Shaping a minibinder against an ArsC family regulator

The target is an ArsC family transcriptional regulator from Rhodospirillales: MVTIYGIKNCDTVRKTLKWFDAKGIENKLHDFRVDGIDAKTIEGWLDEVGGKVLINKRGPSYRNLSDEDKATLEKGGADAAAVLAANPTVIKRPVVDFGSTRTVAYDEARWTELAA

The starting design is a minibinder of 64 residues: GYEENFRIMQDLYDQYQDEMDKLIDEILEDVSEENLRKLASFMASKYGEEYRERFLNFLRKFFA

Predicted starting complex, target first:
């Protein structure tokens, strides 16, 4: 079972779901807007992959954050996870959870390696 | 106003992340009228062509 985190109507997330389905890999979508996301889960992601990988600075929601929230994201840790939990569209999509490992962003090569 | 255009931009970004990332990357490298107009035109193509100049004005402020 692979859990795919993102937003249901996102083109990148839909491509991801299609890729896993085409490979016959059991998967489910965790939609941030429907299911929410707890800060503890995000803290684990930050610990594993780092803020540079996880935080999407390209999107409108990041650019619109307060200077205080941006500084909190740069410090990392539990406080950064809380900012992301309150602003989940700042999380780079998709996050794919293979159980022992998470990947961030669309990356078929990485997924092929982990599914092998 | 600004808040309405921001919500439209965010909604489109949520839907068209791949295409909008490319356009935003160009703007972040070079904040120019040409690059802003490319993004305004993309937003208009998805939301409504009559809004193109409104989006361009919004983007000038957003990326200022």
């Amino acid at each position: 079972m692979v859990t795919i985190y993102g937003i249901k109507n996102c083109d990148t997330v839909r491509k991801t779901l299609k890729w896993f389905d085409a490979k016959g890999i059991e998967n489910k979508l965790h939609d941030f807007r429907v299911d929410g996301i707890d800060a503890k889960t995000i803290e684990g992601w930050l610990d594993e992959v780092g803020g540079k990988v996880l935080i999407n600075k390209r999107g409108p929601s990041y650019r619109n954050l307060s200077d205080e929230d941006k500084a909190t994201l740069e410090k990392g840790g539990a406080d950064a996870a809380a900012v992301l939990a309150a602003n989940p569209t700042v999380i780079k999509r998709p996050v794919v959870d293979f159980g022992s490992t998470r990947t961030v962003a669309y990356d078929e090569a990485r997924w092929t390696e982990l599914a092998a | 106003g600004y808040e309405e255009n921001f919500r439209i931009m965010q909604d489109l970004y949520d839907q068209y992340q791949d295409e909008m990332d490319k356009l935003i990357d160009e703007i972040l490298e070079d904040v120019s009228e040409e690059n802003l107009r490319k993004l305004a035109s993309f937003m208009a193509s998805k939301y409504g062509e009559e809004y193109r100049e409104r989006f361009l004005n919004f983007l000038r402020k957003f990326f200022a």

The binder's first helix covers most of the site. Its Phe6, Met9, Gln10 and Tyr13 gather around target Pro60, while its Asp14 forms salt bridges with target Arg33 and Arg93. Farther along, binder Gln17 and Asp18 meet target Asp11 and Thr12, and binder Asp21 and Asp25 lie against target Arg58. From the third helix, Phe62 and Phe63 rest on target Arg63. All structures and outcomes here come from comparing predicted complexes, and none is measured.

1. What does Y2Q+D14R do to the starting design? It ranks far worse, and no reliable complex is predicted. Binder Tyr2 only grazes target Asn64, but Asp14 pairs with target Arg33 and Arg93. Placing a positive charge beside two arginines is the likelier cause, although the mutations are not tested separately.

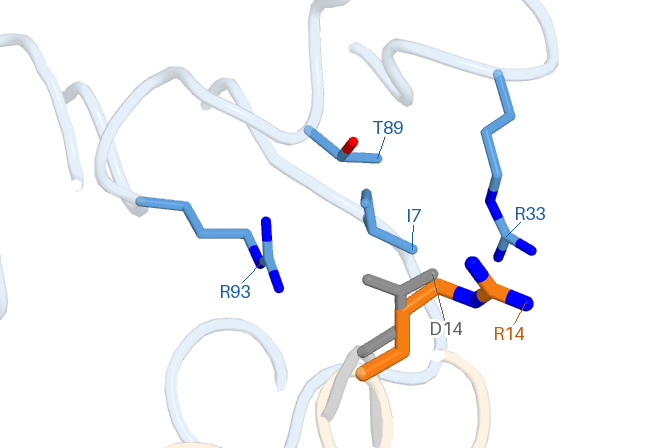
D14R, with the old side chain in gray, the new one in orange, and target Ile7, Arg33, Thr89 and Arg93 in blue. Each close-up shows one of several predicted models, with close polar atoms joined by dashes; the text counts only contacts that most of the models share.

2. How does Q10R+Y13V fare? It ranks about level with the start and is not kept. Binder Arg10 loses the glutamine's hydrogen bond to the backbone of target Ser61. Binder Val13 loses the tyrosine's bond to target Asn56, but still touches Pro60 and bonds to Arg93 through its backbone. The lost bonds appear dispensable in this combination.

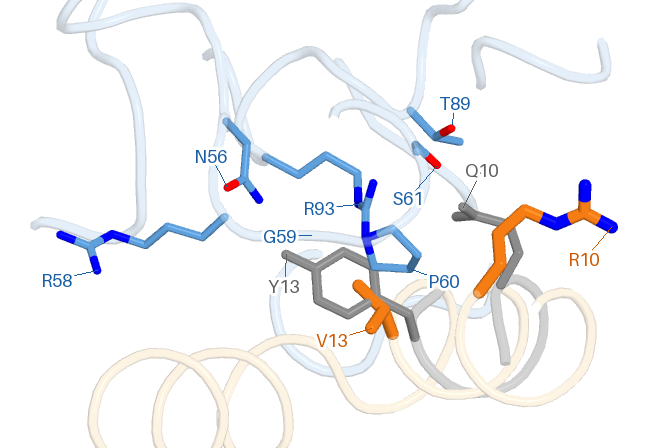
Q10R+Y13V with target Asn56, Arg58, Gly59, Pro60, Ser61, Thr89 and Arg93.

3. What about A64T, at the end of the binder? The calculation is essentially indifferent, so the starting design stays. The alanine just brushes target Arg63 and the threonine makes no lasting contact, leaving little to gain or lose.

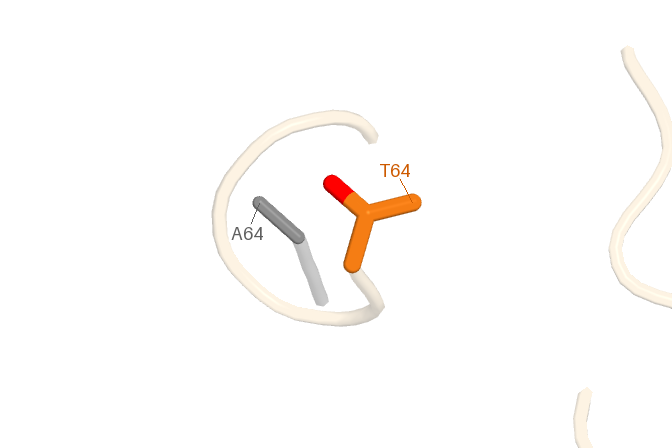
A64T, with no target residue near enough to draw.

4. Where does N5D+E29K+F63Y leave us? It is strongly favored by the calculation and becomes the best design so far. Binder positions 5 and 29 have no persistent target contact before or after, and Tyr63 lies on target Arg63 as the phenylalanine does. Elsewhere, binder Asp21 gains a salt bridge with target Arg58, while binder Gln17 loses a hydrogen bond to the backbone of target Arg93. These shifts hardly explain so large a gain, and no single mutation can take the credit.

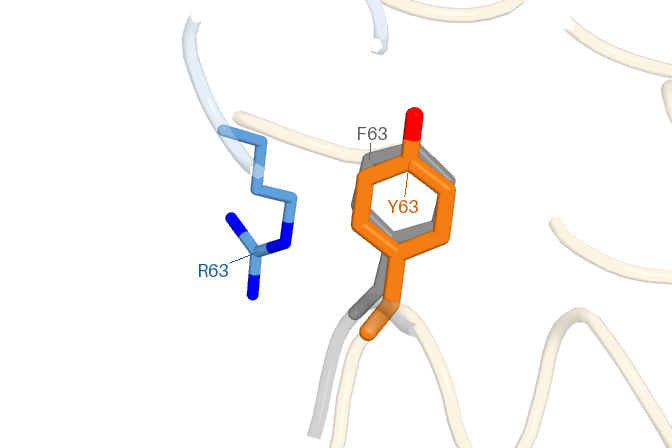
F63Y beside target Arg63.

5. What happens when Q17H swaps an amide for an imidazole ring? The design ranks better, and His17 is carried forward. The glutamine touches target Cys10 and hydrogen-bonds to Asp11 and Arg93, whereas the histidine bonds to target Thr12. The salt bridges from binder Asp14 to target Arg93 and from binder Asp21 to target Arg58 also disappear. Histidine may suit this polar spot, but the contacts alone do not account for the improvement.

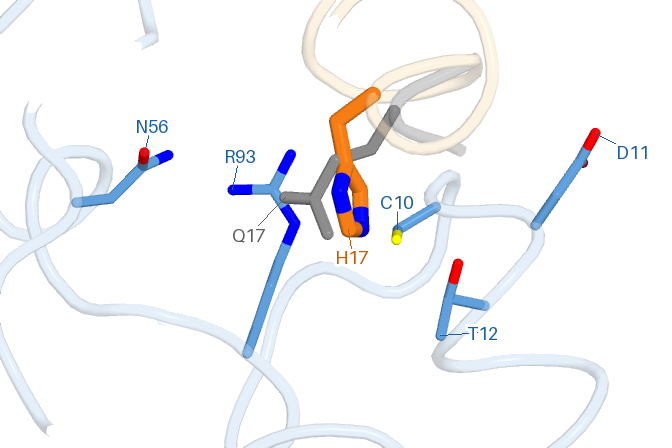
Q17H with target Cys10, Asp11, Thr12, Asn56 and Arg93.

6. And when Y13Q swaps a ring for an amide? This is expected to be a much weaker binder, with no dependable placement on the target. Binder Tyr13 covers target Gly59 and Pro60 and hydrogen-bonds to Asn56. Glutamine can also form hydrogen bonds, but probably makes a poor cover for that nonpolar patch. Since valine is tolerated alongside Q10R, the ring is not required in every setting.

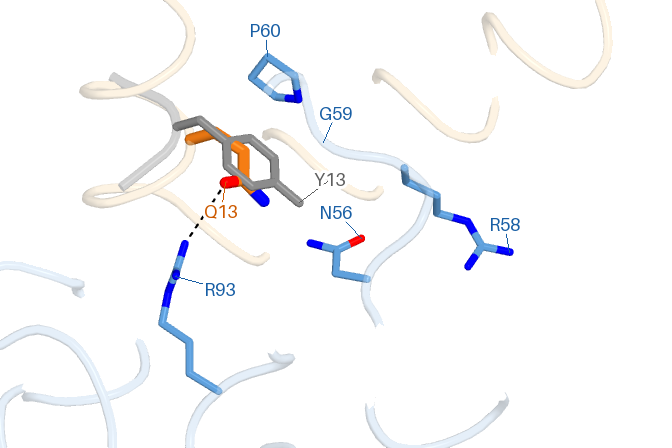
Y13Q with target Asn56, Arg58, Gly59, Pro60 and Arg93.

7. How does Y2F+H17Q+D21N compare with the best design so far? It comes out about even and is set aside. Binder position 2 stays off the target, and Asn21 lies on target Arg58 as the aspartate does. Binder Gln17 recovers its contacts with target Cys10, Asp11 and Arg93 while bonding to Thr12, and binder Asp14 and Asp18 gain salt bridges with target Arg93 and Lys15, respectively. A richer polar network need not rank higher.

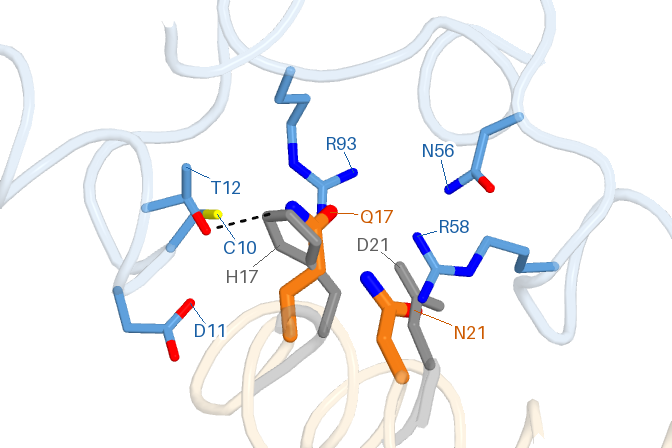
H17Q+D21N with target Cys10, Asp11, Thr12, Asn56, Arg58 and Arg93.

8. What comes of trimming a side chain with D21A? The mutation is computed to be roughly neutral and is not adopted. The alanine gives up the aspartate's contact with target Arg58. Meanwhile, binder Asp11 and Asp14 gain salt bridges with target Arg33 and Arg93, respectively, and some backbone hydrogen bonds vanish. Binder Asp21 seems expendable, perhaps because its neighbor Asp25 already pairs with target Arg58.

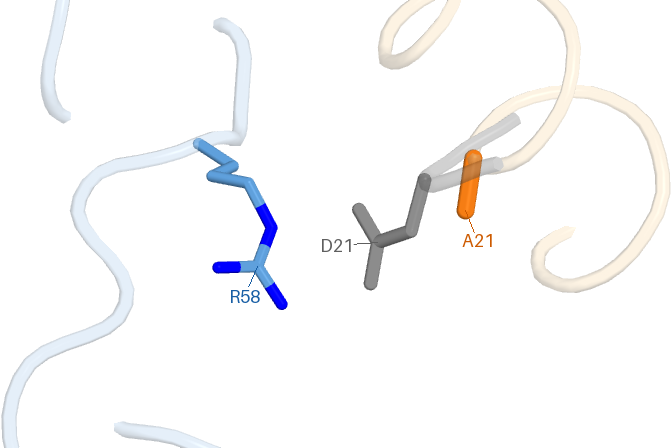
D21A beside target Arg58.

9. What should we expect of D14P+I24T+D25N? The calculation strongly disfavors it and finds no convincing complex. Before the change, binder Asp14 pairs with target Arg33, while binder Ile24 and Asp25 lie against target Arg58, the aspartate forming a salt bridge. Both negative charges are now gone, and proline, which lacks a backbone amide hydrogen, may distort the helix. Any of these could contribute.

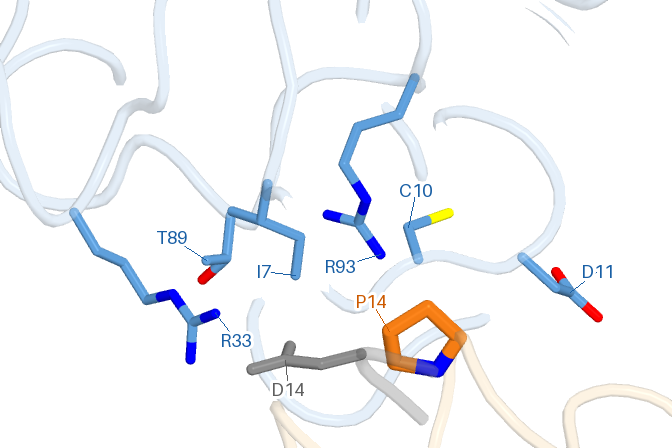
D14P with target Ile7, Cys10, Asp11, Arg33, Thr89 and Arg93.

10. Which way does M9I+Y13L+Y63E move the ranking? It ranks far worse, and the binder's position becomes uncertain. All three original residues touch the target: Met9 at Pro60, Tyr13 at Asn56, Gly59 and Pro60, and Tyr63 at Arg63. Isoleucine and leucine are nonpolar but reshape that packing, and glutamate offers the arginine a charge in place of a ring. Plausible chemistry at each position does not ensure a fit, and the blame cannot be divided here.

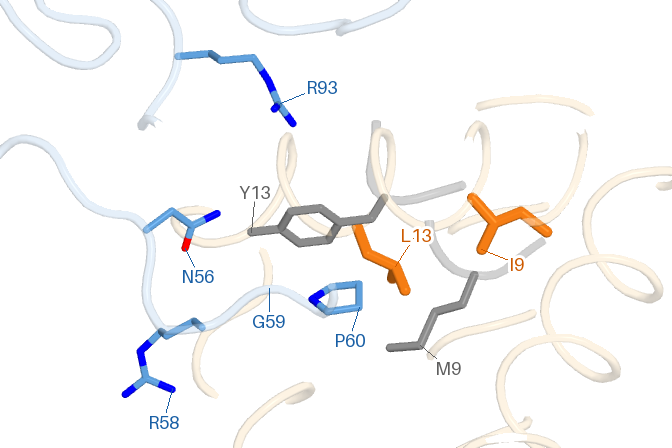
M9I+Y13L with target Asn56, Arg58, Gly59, Pro60 and Arg93.

11. What is the verdict on Y13R+D18Y+F62Y? It is computed to be highly unfavorable, with no trustworthy arrangement of the pair. The mutations replace binder Tyr13 over target Gly59 and Pro60, Asp18 bonded to target Thr12, and Phe62 against target Pro60 and Arg63. Adding a positive charge and removing a negative one may suit this arginine-rich site poorly, though altered packing could matter as much.

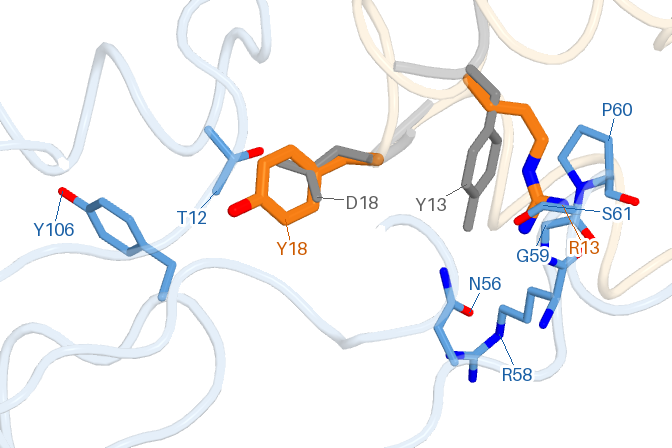
Y13R+D18Y laid onto the earlier design's pose, with target Thr12, Asn56, Arg58, Gly59, Pro60, Ser61 and Tyr106.

12. How about D21E+I24F+Y63I? A much weaker binder is expected. Binder Glu21 loses touch with target Arg58, and Phe24 meets target Pro60 instead of the Arg58 that the isoleucine contacts. Binder Ile63 offers target Arg63 a backbone hydrogen bond but none of the tyrosine's packing, and binder His17 loses its bond to target Thr12. Uncovering the two arginines is a reasonable explanation, though no mutation is isolated.

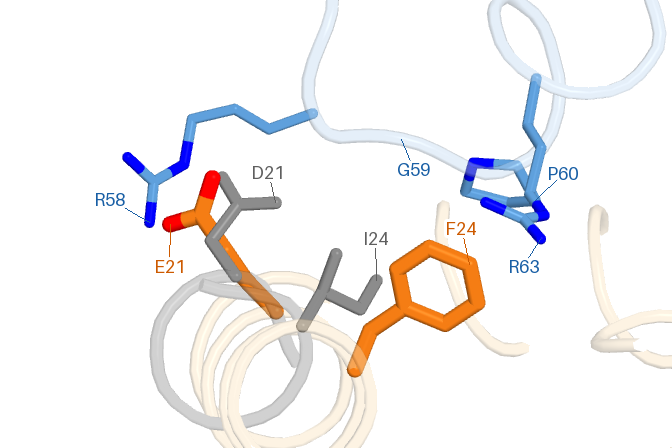
D21E+I24F with target Arg58, Gly59, Pro60 and Arg63.

13. Where does D14L+Y16N+H17R land? It ranks far below the best design so far and cannot be placed with confidence. Binder Tyr16 only skims target Asp11, whereas Asp14 pairs with target Arg33 and His17 bonds to target Thr12. Leucine cannot form that salt bridge, and the new arginine adds positive charge near target Arg93. Suspicion again falls on losing Asp14, and again other mutations accompany it.

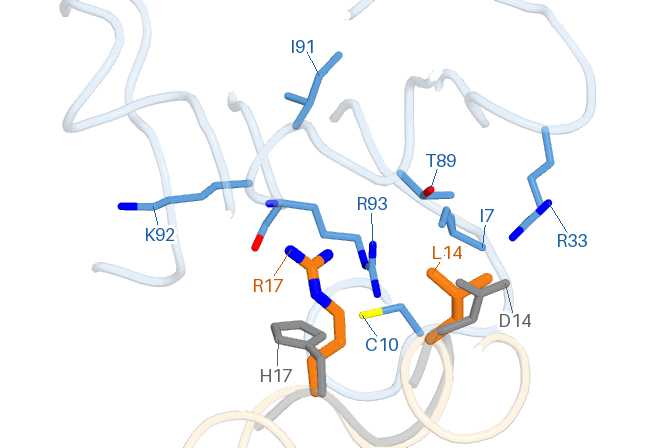
D14L+H17R laid onto the earlier design's pose, with target Ile7, Cys10, Arg33, Thr89, Ile91, Lys92 and Arg93.

14. What does the calculation make of Q10E+D21H? It disfavors the pair. Binder Glu10 gives up the glutamine's packing on target Pro60, forming a salt bridge with Arg33 and hydrogen bonds to Ser61 and Thr89. Binder His21 stays against target Arg58 and adds a hydrogen bond. These contacts look attractive and do not explain the decline. One possibility is that stripping water from the glutamate costs more than its new partners repay.

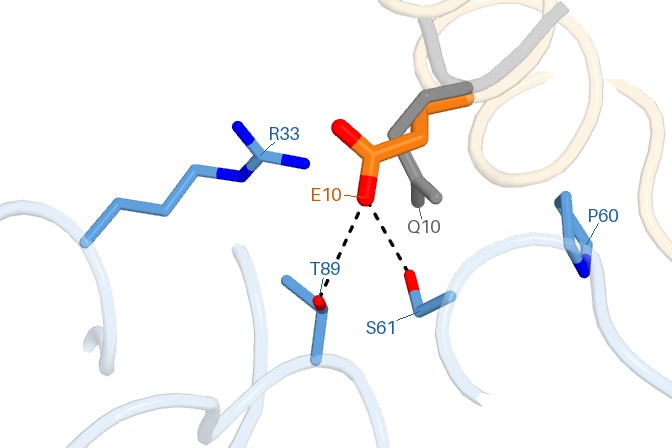
Q10E with target Arg33, Pro60, Ser61 and Thr89.

15. How does Y13Q behave in the combination Y13Q+D21T+Y63F? The design ranks far worse, without a credible docked structure. Binder Asp21 on target Arg58 and Tyr63 on target Arg63 are both replaced, but Y13Q already gives this outcome alone. Losing the tyrosine's fit over target Gly59 and Pro60 is the simplest reading, and the other mutations do not rescue it.

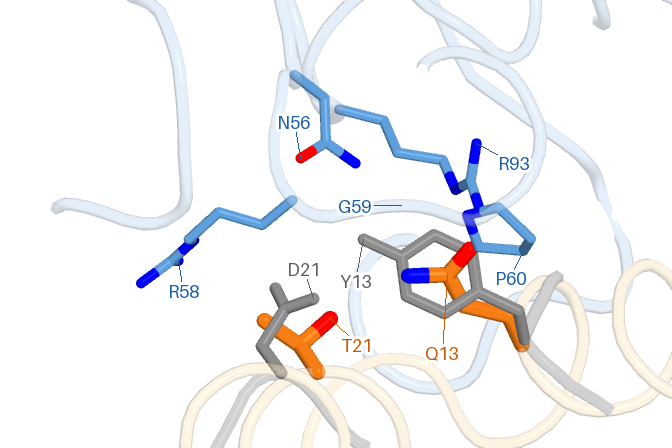
Y13Q+D21T with target Asn56, Arg58, Gly59, Pro60 and Arg93.

16. What follows from K22P+E33D, in the binder's first and second helices? The pair is computed to be favorable and gives a new best design so far. Neither position holds a contact with the target before or after, so the interface offers no explanation. Proline might bend the first helix usefully, but that is conjecture, and its effect cannot be separated from that of E33D.

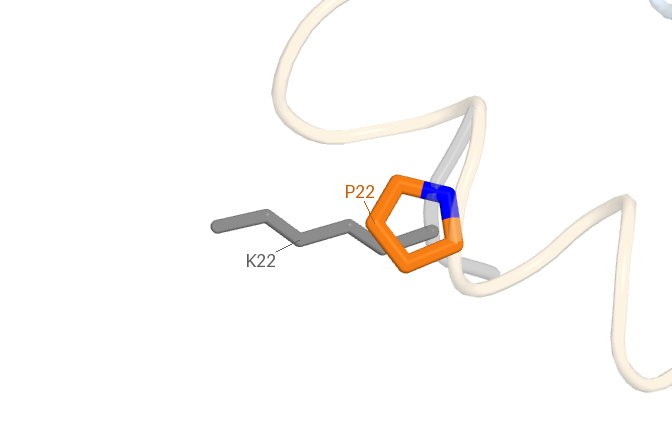
K22P, with no target residue near enough to draw.

17. What if F6H exchanges one ring for another? The design ranks worse, so the phenylalanine stays. Both side chains lie against target Pro60 and Asn64, and histidine adds a hydrogen bond to the Pro60 backbone. That bond apparently does not make up for losing the larger, nonpolar ring, a common partner for proline.

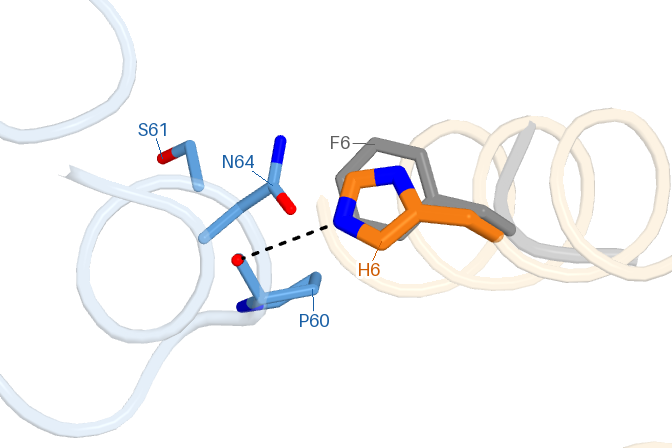
F6H with target Pro60, Ser61 and Asn64.

18. How does D21S+L28R turn out? It is heavily disfavored by the calculation. Binder Ser21 scarcely reaches target Arg58, which the aspartate lies against. Binder Leu28 only brushes target Arg63, but Arg28 presses against target Arg58, bringing like charges together. Because alanine is tolerated at position 21 in an earlier design, this repulsion is the likelier cause.

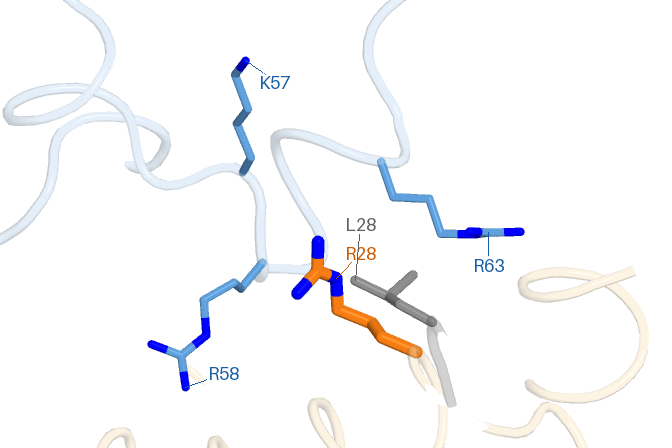
L28R with target Lys57, Arg58 and Arg63.

19. What is the effect of F6M+I24P+Y63I? The design is expected to bind much more weakly, and no well-defined complex emerges. It removes the rings of binder Phe6, on target Pro60 and Asn64, and Tyr63, on target Arg63. It also replaces Ile24, which lies on target Arg58, with another proline close to binder Pro22. Lost packing and a disrupted helix are both plausible causes.

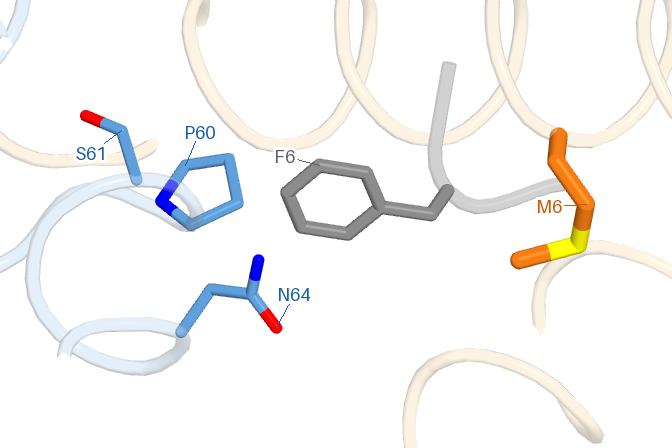
F6M laid onto the earlier design's pose, with target Pro60, Ser61 and Asn64.

The best design overall is design 16, which carries N5D+Q17H+K22P+E29K+E33D+F63Y, ranks far better than the start and has a confidently predicted interface: GYEEDFRIMQDLYDQYHDEMDPLIDEILKDVSDENLRKLASFMASKYGEEYRERFLNFLRKFYA

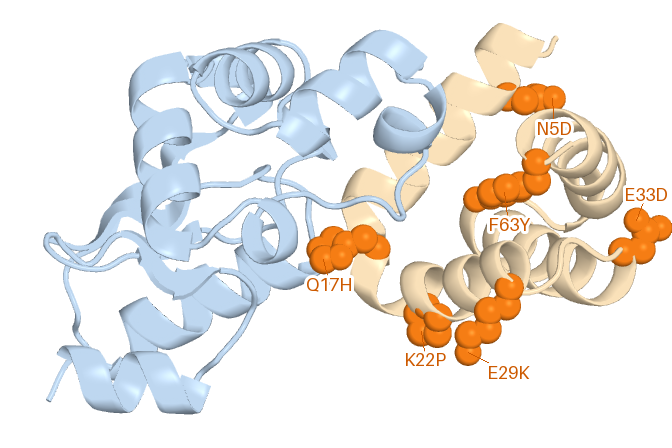
The final complex, with the target in pale blue, the binder in pale orange, and side chains that differ from the start as orange spheres.

So what does this target want from a binder? The predictions favor a largely nonpolar cover for target Pro60, built from binder Phe6, Met9, Gln10, Tyr13 and Phe62. Single mutations support phenylalanine over histidine at position 6 and, strongly, tyrosine over glutamine at position 13, although valine passes there in one combination. Near target Thr12, they favor hydrogen-bonding side chains such as binder His17 and Asp18, with histidine ahead of glutamine when changed alone.

Around the target's arginines, the favored designs combine negative charge with packing. Binder Asp14 faces target Arg33, Ile24 and Asp25 meet target Arg58, and aromatic rings at binder positions 62 and 63 rest on target Arg63. The evidence for each comes from combined mutations. Binder positions 21 and 64 look more forgiving.

The predictions argue against placing positive charge beside those arginines, as at binder positions 14 and 28, and against trading packing on target Pro60 for extra polar bonds. Designs with proline at the contact positions 14 or 24 rank far worse, whereas proline at position 22, off the interface, is part of the best design.